# Side-chain requirements of a minibinder against a DUF3224 protein

The target is a DUF3224 domain-containing protein from Acidobacteriota.

Target sequence: MKIKSPFKITSWEPHTEENDELADIARARIRKEFTGAMTGTSVANAILYQTPAKSGGYAALERITAKIGEREGTFVVQHSGIRGADGSGPAYGDVVPGSGTDGFEGVTGSMNIGQEDDGEFFLFDLEFK

Starting minibinder sequence: SEEAEELKKILKRLIEYARKGDDRLEEAMDEIIELHKKQDFTEIQEKLYRYVLVSKYFLMFHPSPSNYKIAAEELEKFLKKIEEEER

In silico complex, binder last:
């Protein structure tokens, strides 16, 4: 099942451990709202890094609280991306197997992040069992 | 203090740039990051520094007007707290 879910960022905040050994690698808690074929919200923990030359990378684990048709529940995706100094670079991820609850129990699949004139969206390729 | 006044001046410019979607917001963020290396920050100023660092990286991936506005609103809260700290 292919699903396009536009999102808005609603907040981001530092989530710093007491350990400062990697002070130049930032940690953030990020919240989103989703619309379209999947509706819901999410909370992610992300780590982010930017080089002096303005390239960068991130990795995130994100719990999505979702509704697709009559299915309601949660699932977790792992995703990451590298961005070159020109702003190019893809972001890809996967559903963490076994993470689904309730209507999402047994869900698997992949995702990526796209952009159109109106904003960003997740593209899911989900399998329900 | 004179040090807090310097930080507040930079922060006010950063807020203005963020509200306008002005790419110079990254310059003001870099100024705060450099200031952090040169002086001791209070607890609230340290929280501001960490928010600025995260925002600099985050906005590289999500450079939209709505996200700039979210940053401006949060930075205004830091400015108010820093002003209260000086009383």
């Amino acid at each position: 099942m292919k699903i396009k879910s536009p999102f808005k960022i609603t907040s981001w905040e530092p989530h710093t451990e007491e350990n400062d050994e990697l002070a130049d690698i930032a940690r953030a808690r990020i919240r989103k709202e989703f619309t379209g074929a999947m509706t819901g919200t999410s909370v992610a923990n992300a780590i982010l890094y930017q080089t002096p030359a303005k390239s960068g990378g991130y990795a995130a684990l994100e719990r999505i609280t979702a509704k697709i048709g009559e299915r309601e529940g949660t699932f977790v995706v792992q995703h990451s991306g590298i961005r070159g100094a020109d702003g190019s670079g893809p972001a890809y991820g996967d559903v963490v197997p076994g993470s689904g609850t309730d209507g999402f129990e047994g869900v698997t699949g992949s995702m990526n992040i796209g952009q159109e004139d109106d904003g960003e969206f997740f593209l899911f390729d989900l399998e329900f069992k | 203090s004179e040090e807090a006044e310097e930080l507040k001046k930079i922060l006010k410019r950063l807020i203005e740039y963020a509200r306008k979607g002005d790419d110079r917001l990254e310059e003001a963020m870099d100024e705060i990051i450099e200031l952090h290396k040169k002086q001791d920050f209070t607890e609230i100023q340290e929280k501001l520094y960490r928010y600025v660092l995260v925002s600099k990286y985050f906005l590289m991936f999500h450079p939209s007007p709505s996200n700039y506005k979210i940053a401006a609103e949060e930075l205004e809260k830091f400015l108010k707290k820093i002003e209260e700290e000086e009383r």

All structures and binding outcomes described here come from computation, not from experiment.

## The loop after helix 3

The first mutant, carrying S64T and P65K, is expected to be a stronger binder than the starting design. Neither original residue holds a steady contact, whereas Thr64 rests against target Glu120 and Lys65, in helix 4, forms a backbone hydrogen bond with target Asp118. Binder Phe61 also gains a backbone hydrogen bond to target Gln115. The swaps may help by extending the interface, and this mutant becomes the parent for further changes.

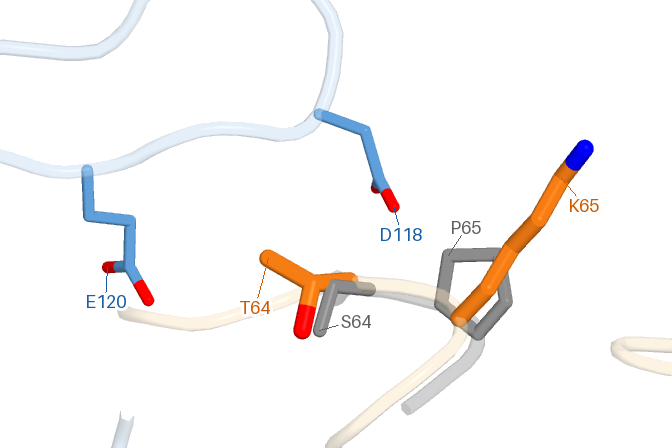
S64T and P65K beside target Asp118 and Glu120, with old side chains in gray, new ones in orange and target residues in blue. These views use one predicted model apiece and draw its polar contacts as dashes; the text counts only contacts that most of the models share.

## Helices 3 and 4 around target Trp12

With E26Y, S55L and Y57F, the mutant is expected to be a much weaker binder than the parent. No reliable bound structure emerges. In the parent, Glu26 pairs with target Lys54, Ser55 hydrogen-bonds to target Trp12, and Tyr57 hydrogen-bonds to the backbone of target Asp24. The swaps remove the charge and hydroxyls behind these interactions, any of which could matter.

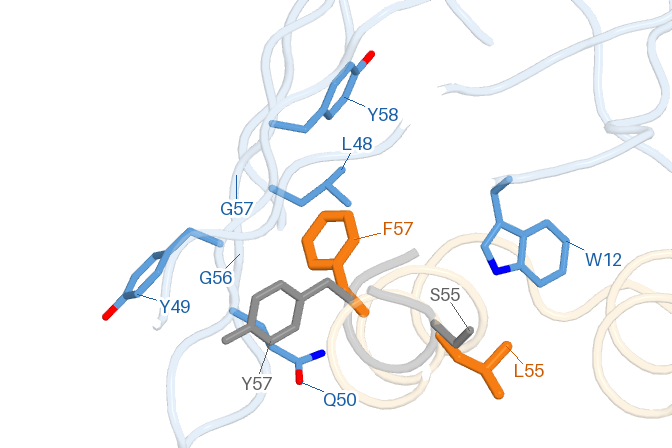
Y57F and S55L among target residues including Trp12, Leu48, Tyr49 and Gln50.

L53S with F58K is also expected to give a much weaker binder, and its placement on the target is uncertain. Binder Leu53 only grazes target Ala23 in the parent, but Phe58 sits against target Ile9, Trp12 and Ile30. Burying a charged lysine in that hydrophobic patch would probably be costly.

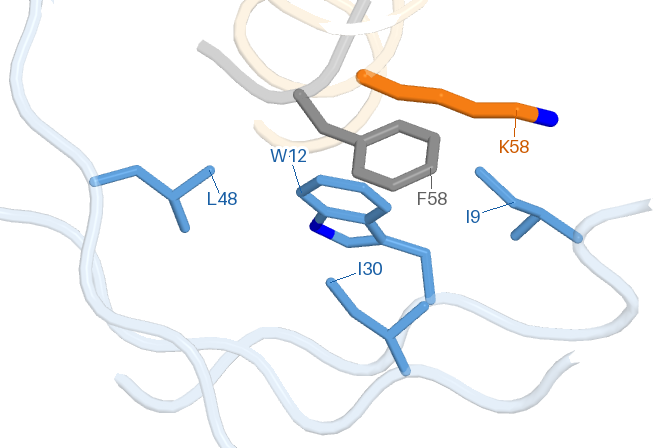
F58K with target Ile9, Trp12, Ile30 and Leu48.

The mutant combining L7V, L14I and E74K is expected to be a stronger binder and becomes the parent. Binder positions 7 and 14, in helix 1, make no lasting target contact before or after. On helix 4, Lys74 forms a salt bridge with target Glu13, where the glutamate had no steady partner. This charge pairing is a plausible explanation, although the helix 1 swaps may contribute indirectly.

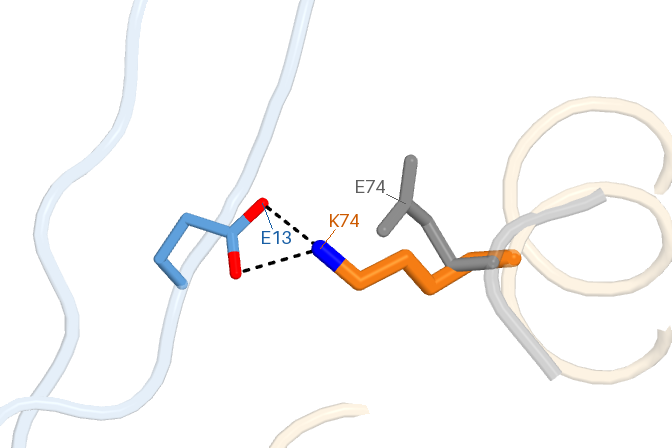
E74K beside target Glu13.

A much weaker binder is expected from F58W with A71G. Binder Trp58 meets the same target residues as the phenylalanine, while Gly71 nearly loses the alanine's contact with target Trp12. Binder Asn67 also leaves target Ile9. The larger ring may crowd the patch, and glycine may loosen helix 4.

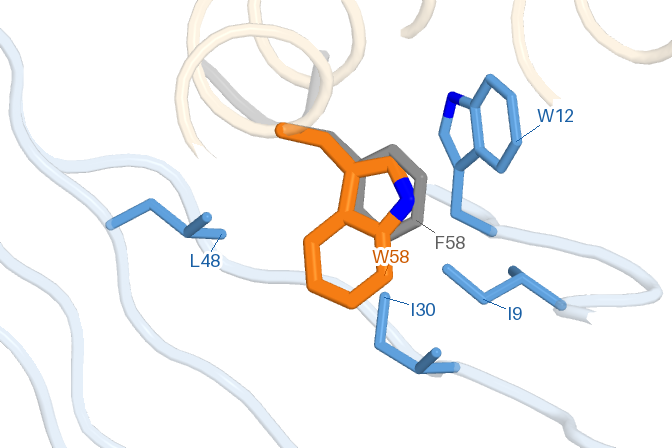
F58W with target Ile9, Trp12, Ile30 and Leu48.

Together, F58L, L59S and K74L are expected to make a much weaker binder. Binder Leu58 retains target Trp12 and Ile30 and exchanges Ile9 for Leu48. Ser59 gives up the leucine's contact with target Trp12, and Leu74 touches that tryptophan instead of pairing with target Glu13. The hydrogen bond from binder Ser55 to the same tryptophan also disappears, and no single swap can be blamed.

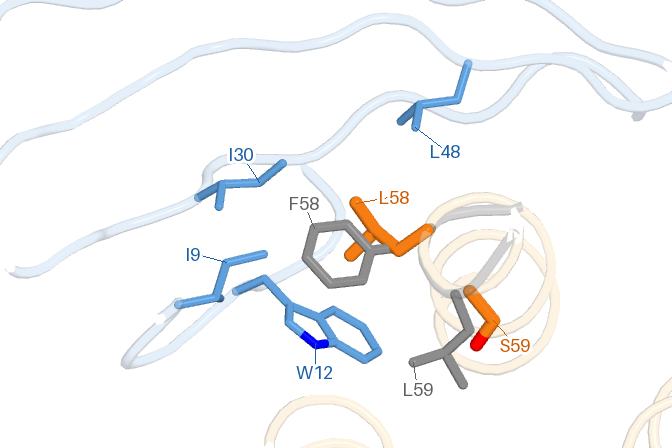
F58L and L59S near target Ile9, Trp12, Ile30 and Leu48.

## Helix 2 and the neighbouring surfaces

The D23P and L75V mutant is expected to bind about as well as the parent, which is retained. Neither binder position, 23 in a loop or 75 in helix 4, steadily engages the target in either form, consistent with the unchanged prediction.

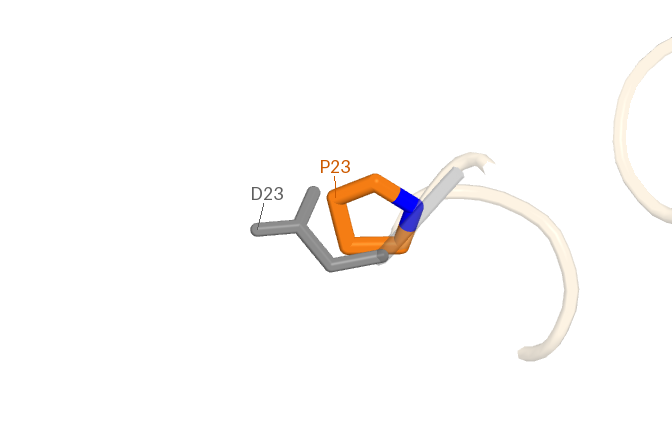
D23P, with no target residue near enough to be drawn.

E26D, I70L and L75V likewise leave expected binding about level. On helix 2, the shorter Asp26 keeps the salt bridge to target Lys54 but loses the glutamate's hydrogen bond to target Gln50. Binder Leu70 lies against target Trp12 as isoleucine does. The bridge from binder Lys74 to target Glu13 lapses, suggesting that it is not indispensable.

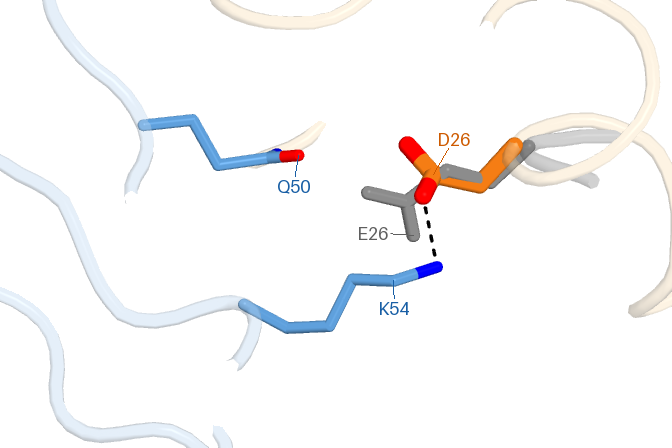
E26D beside target Gln50 and Lys54.

The mutant bearing S55K, F58M and L59M is expected to be a much weaker binder. Its Lys55 still touches target Trp12 but lacks the serine's hydrogen bond, and Met59 loses hold of that ring. Binder Met58 keeps the phenylalanine's partners. These flexible side chains may fit the tryptophan's surroundings less precisely than those they replace.

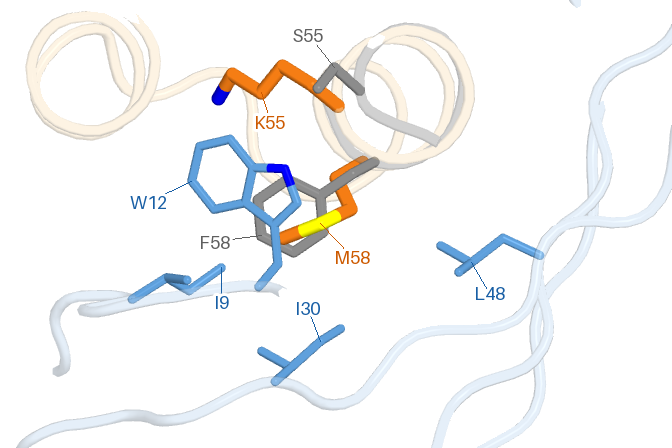
F58M and S55K with target Ile9, Trp12, Ile30 and Leu48.

Pairing E26L with A71V is expected to yield a weaker binder. Binder Leu26 cannot reproduce the glutamate's polar bonds to target Gln50 and Lys54 and makes no steady contact. Val71 stays against target Trp12, although binder Leu59 loses it. Either the missing charge or a branched side chain in helix 4 could be responsible.

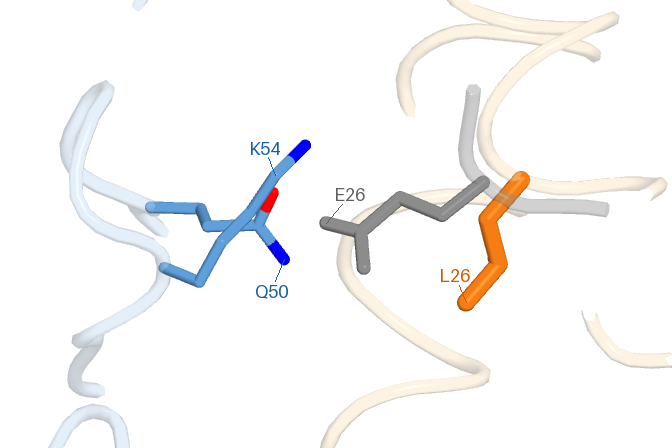
E26L beside target Gln50 and Lys54.

A weaker binder is also expected from D30Q and K56L. Binder Gln30 forfeits the aspartate's salt bridge to target Lys54, and Leu56 merely brushes target Gln50, to which the lysine hydrogen-bonds. Binder Glu26 loses its bond to that glutamine too. Removing the like-charge pairing between binder Lys56 and target Lys54 apparently does not compensate for the disrupted polar network.

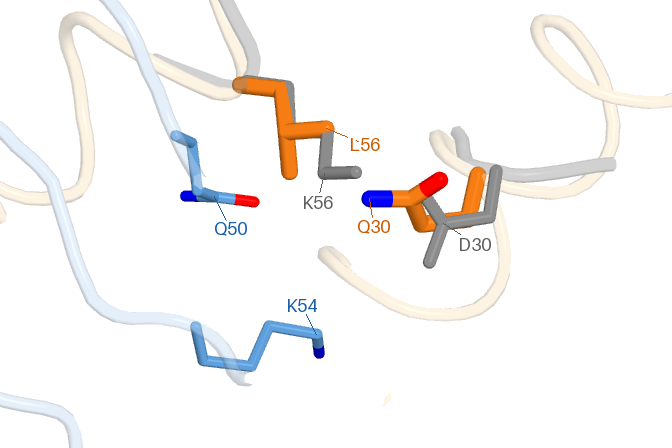
K56L and D30Q near target Gln50 and Lys54.

## Helix 3 along the target's strands

The F58Y and M60A mutant is expected to be a much weaker binder. Binder Tyr58 keeps the phenylalanine's contacts but brings a hydroxyl to a hydrophobic patch. The parent's Met60 spans target Gln50, Ser55, Gly56 and Arg83, whereas Ala60 scarcely reaches the glutamine, which also loses its hydrogen bonds to binder Glu26 and Lys56. Both swaps may carry a cost.

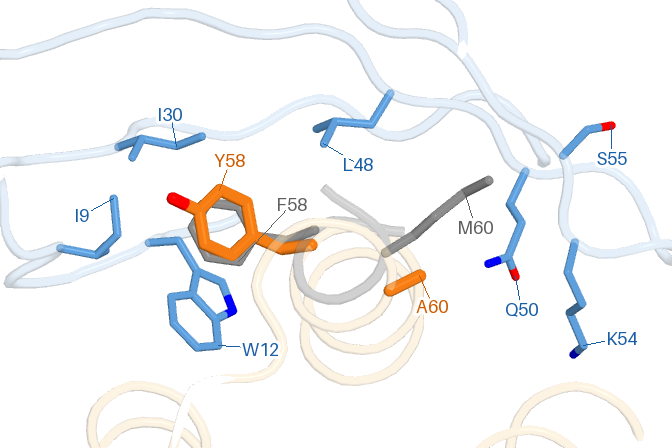
F58Y and M60A among target residues including Trp12, Ile30, Gln50 and Ser55.

With E26D and M60P, the mutant is expected to be a comparable binder to the parent. Asp26 preserves the bridge to target Lys54, while Pro60 keeps only target Arg83 from the methionine's partners. Binder Lys56 gains a backbone hydrogen bond to target Gln50, and binder Phe58 reaches target Leu48. These gains may offset the lost packing, and methionine itself appears replaceable.

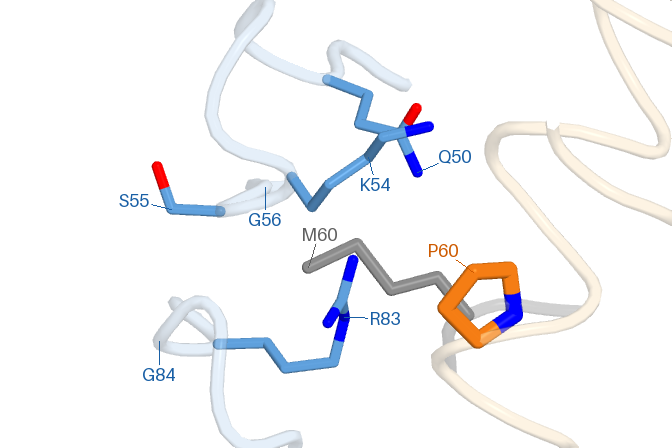
M60P among target residues including Gln50, Ser55, Gly56 and Arg83.

Little change in binding is expected from E26D with S55T. Binder Asp26 again pairs with target Lys54, and Thr55 keeps both the serine's hydrogen bond and its packing with target Trp12. Unlike leucine and lysine, threonine conserves a small hydroxyl-bearing side chain, which may explain its tolerance.

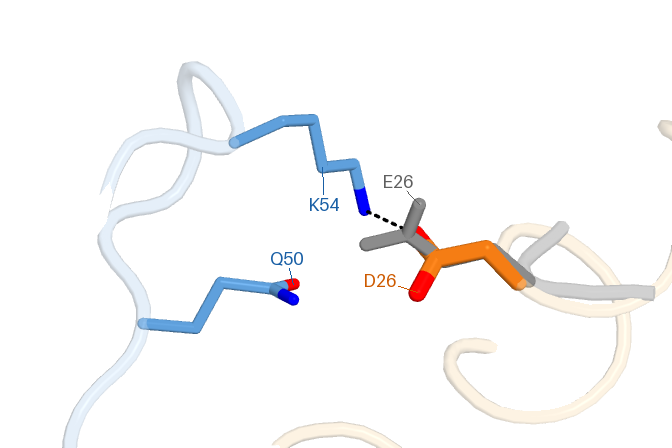
E26D with target Gln50 and Lys54.

The combination of K56E, F61M and A71L is expected to produce a much weaker binder. Binder Glu56 turns the like-charge pairing with target Lys54 into a salt bridge, and Leu71 remains against target Trp12. However, Met61 holds only target Arg83, whereas phenylalanine also covers target Leu48, Gly56, Gly57 and Tyr58. Binder Tyr57 loses its bond to target Asp24 as well. Glycines leave a shallow surface suited to a flat ring, and losing that fit may outweigh the improved charges.

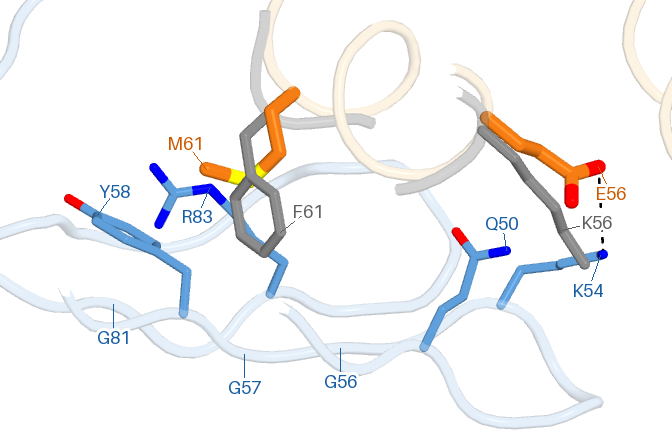
F61M and K56E among target residues including Lys54, Gly56, Gly57, Tyr58 and Arg83.

The mutant with E26M and V54I is expected to be a much weaker binder. Its Ile54 adds target Ala26, Ala28 and Leu48 to the valine's contact with target Pro14. Met26, however, abandons target Gln50 and Lys54, and binder Lys74 parts from target Glu13. The extra contacts may reflect crowding, or may simply fail to repay the polar losses.

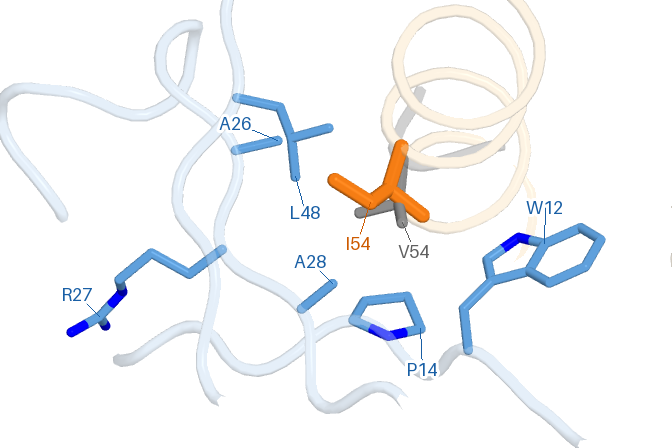
V54I among target residues including Pro14, Ala26, Ala28 and Leu48.

E26D with F58L is expected to give a stronger binder, and this mutant becomes the parent. Asp26 maintains the bridge to target Lys54, while Leu58 keeps target Trp12 and Ile30 but releases Ile9. Although binder Leu59 leaves the tryptophan, binder Tyr51 now hydrogen-bonds to it and Val54 settles against it. Binder Leu53 also reaches target Ala26. The smaller leucine may let helix 3 seat better, but neither swap is tested alone, and the earlier result with L59S and K74L suggests that any benefit depends on context.

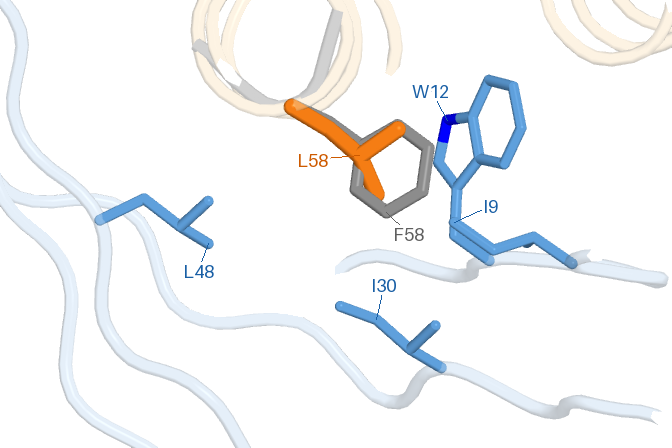
F58L with target Ile9, Trp12, Ile30 and Leu48.

Against this parent, the D26E, Y49H and Y51F mutant is expected to be a similar binder, and its swaps are not kept. Binder Glu26 recovers the hydrogen bond to target Gln50, while Phe51 loses the one to target Trp12 but still lies against Trp12 and Pro14. Binder position 49 has no steady contact either way. The polar changes may cancel, or each may matter little.

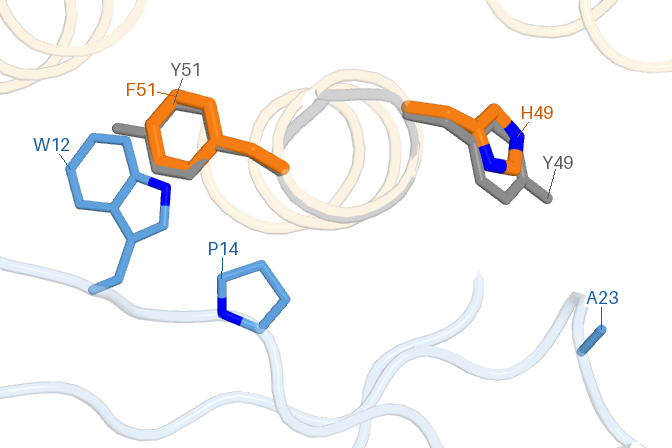
Y51F and Y49H near target Trp12, Pro14 and Ala23.

## The interface as a whole

The best design carries L7V, L14I, E26D, F58L, S64T, P65K and E74K. It is expected to be a much stronger binder than the starting design, and its interface is modelled with confidence.

Final sequence: SEEAEEVKKILKRIIEYARKGDDRLDEAMDEIIELHKKQDFTEIQEKLYRYVLVSKYLLMFHPTKSNYKIAAEKLEKFLKKIEEEER

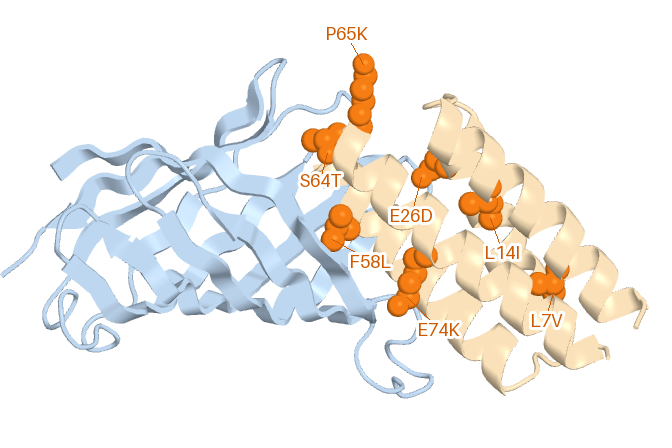
The final complex, with the target pale blue, the binder pale orange and side chains that differ from the start as orange spheres.

The predictions favor a binder that lays helix 3 along the target's strands and surrounds target Trp12, supported by Asn67, Ile70 and Ala71 of its own helix 4. On helix 3 they favor an aromatic ring at 51, valine at 54, serine or threonine at 55, and leucine or phenylalanine at 58. Binder Tyr57 and Phe61 appear worth preserving, the first for its bond to the target backbone and the second for covering the target's glycines.

Around this core, the favored binder has acidic residues at 26 and 30 facing target Lys54, and a polar residue at 56 for target Gln50. Its Thr64, Lys65 and Lys74 accompany predicted gains near acidic target residues.

Because every mutant combines swaps, the cautions remain inferences. The predictions argue against removing the binder's acid at 26, its hydroxyl at 55 or its ring at 61, against replacing its Ala71, and against placing charge, a hydroxyl or greater bulk at its position 58.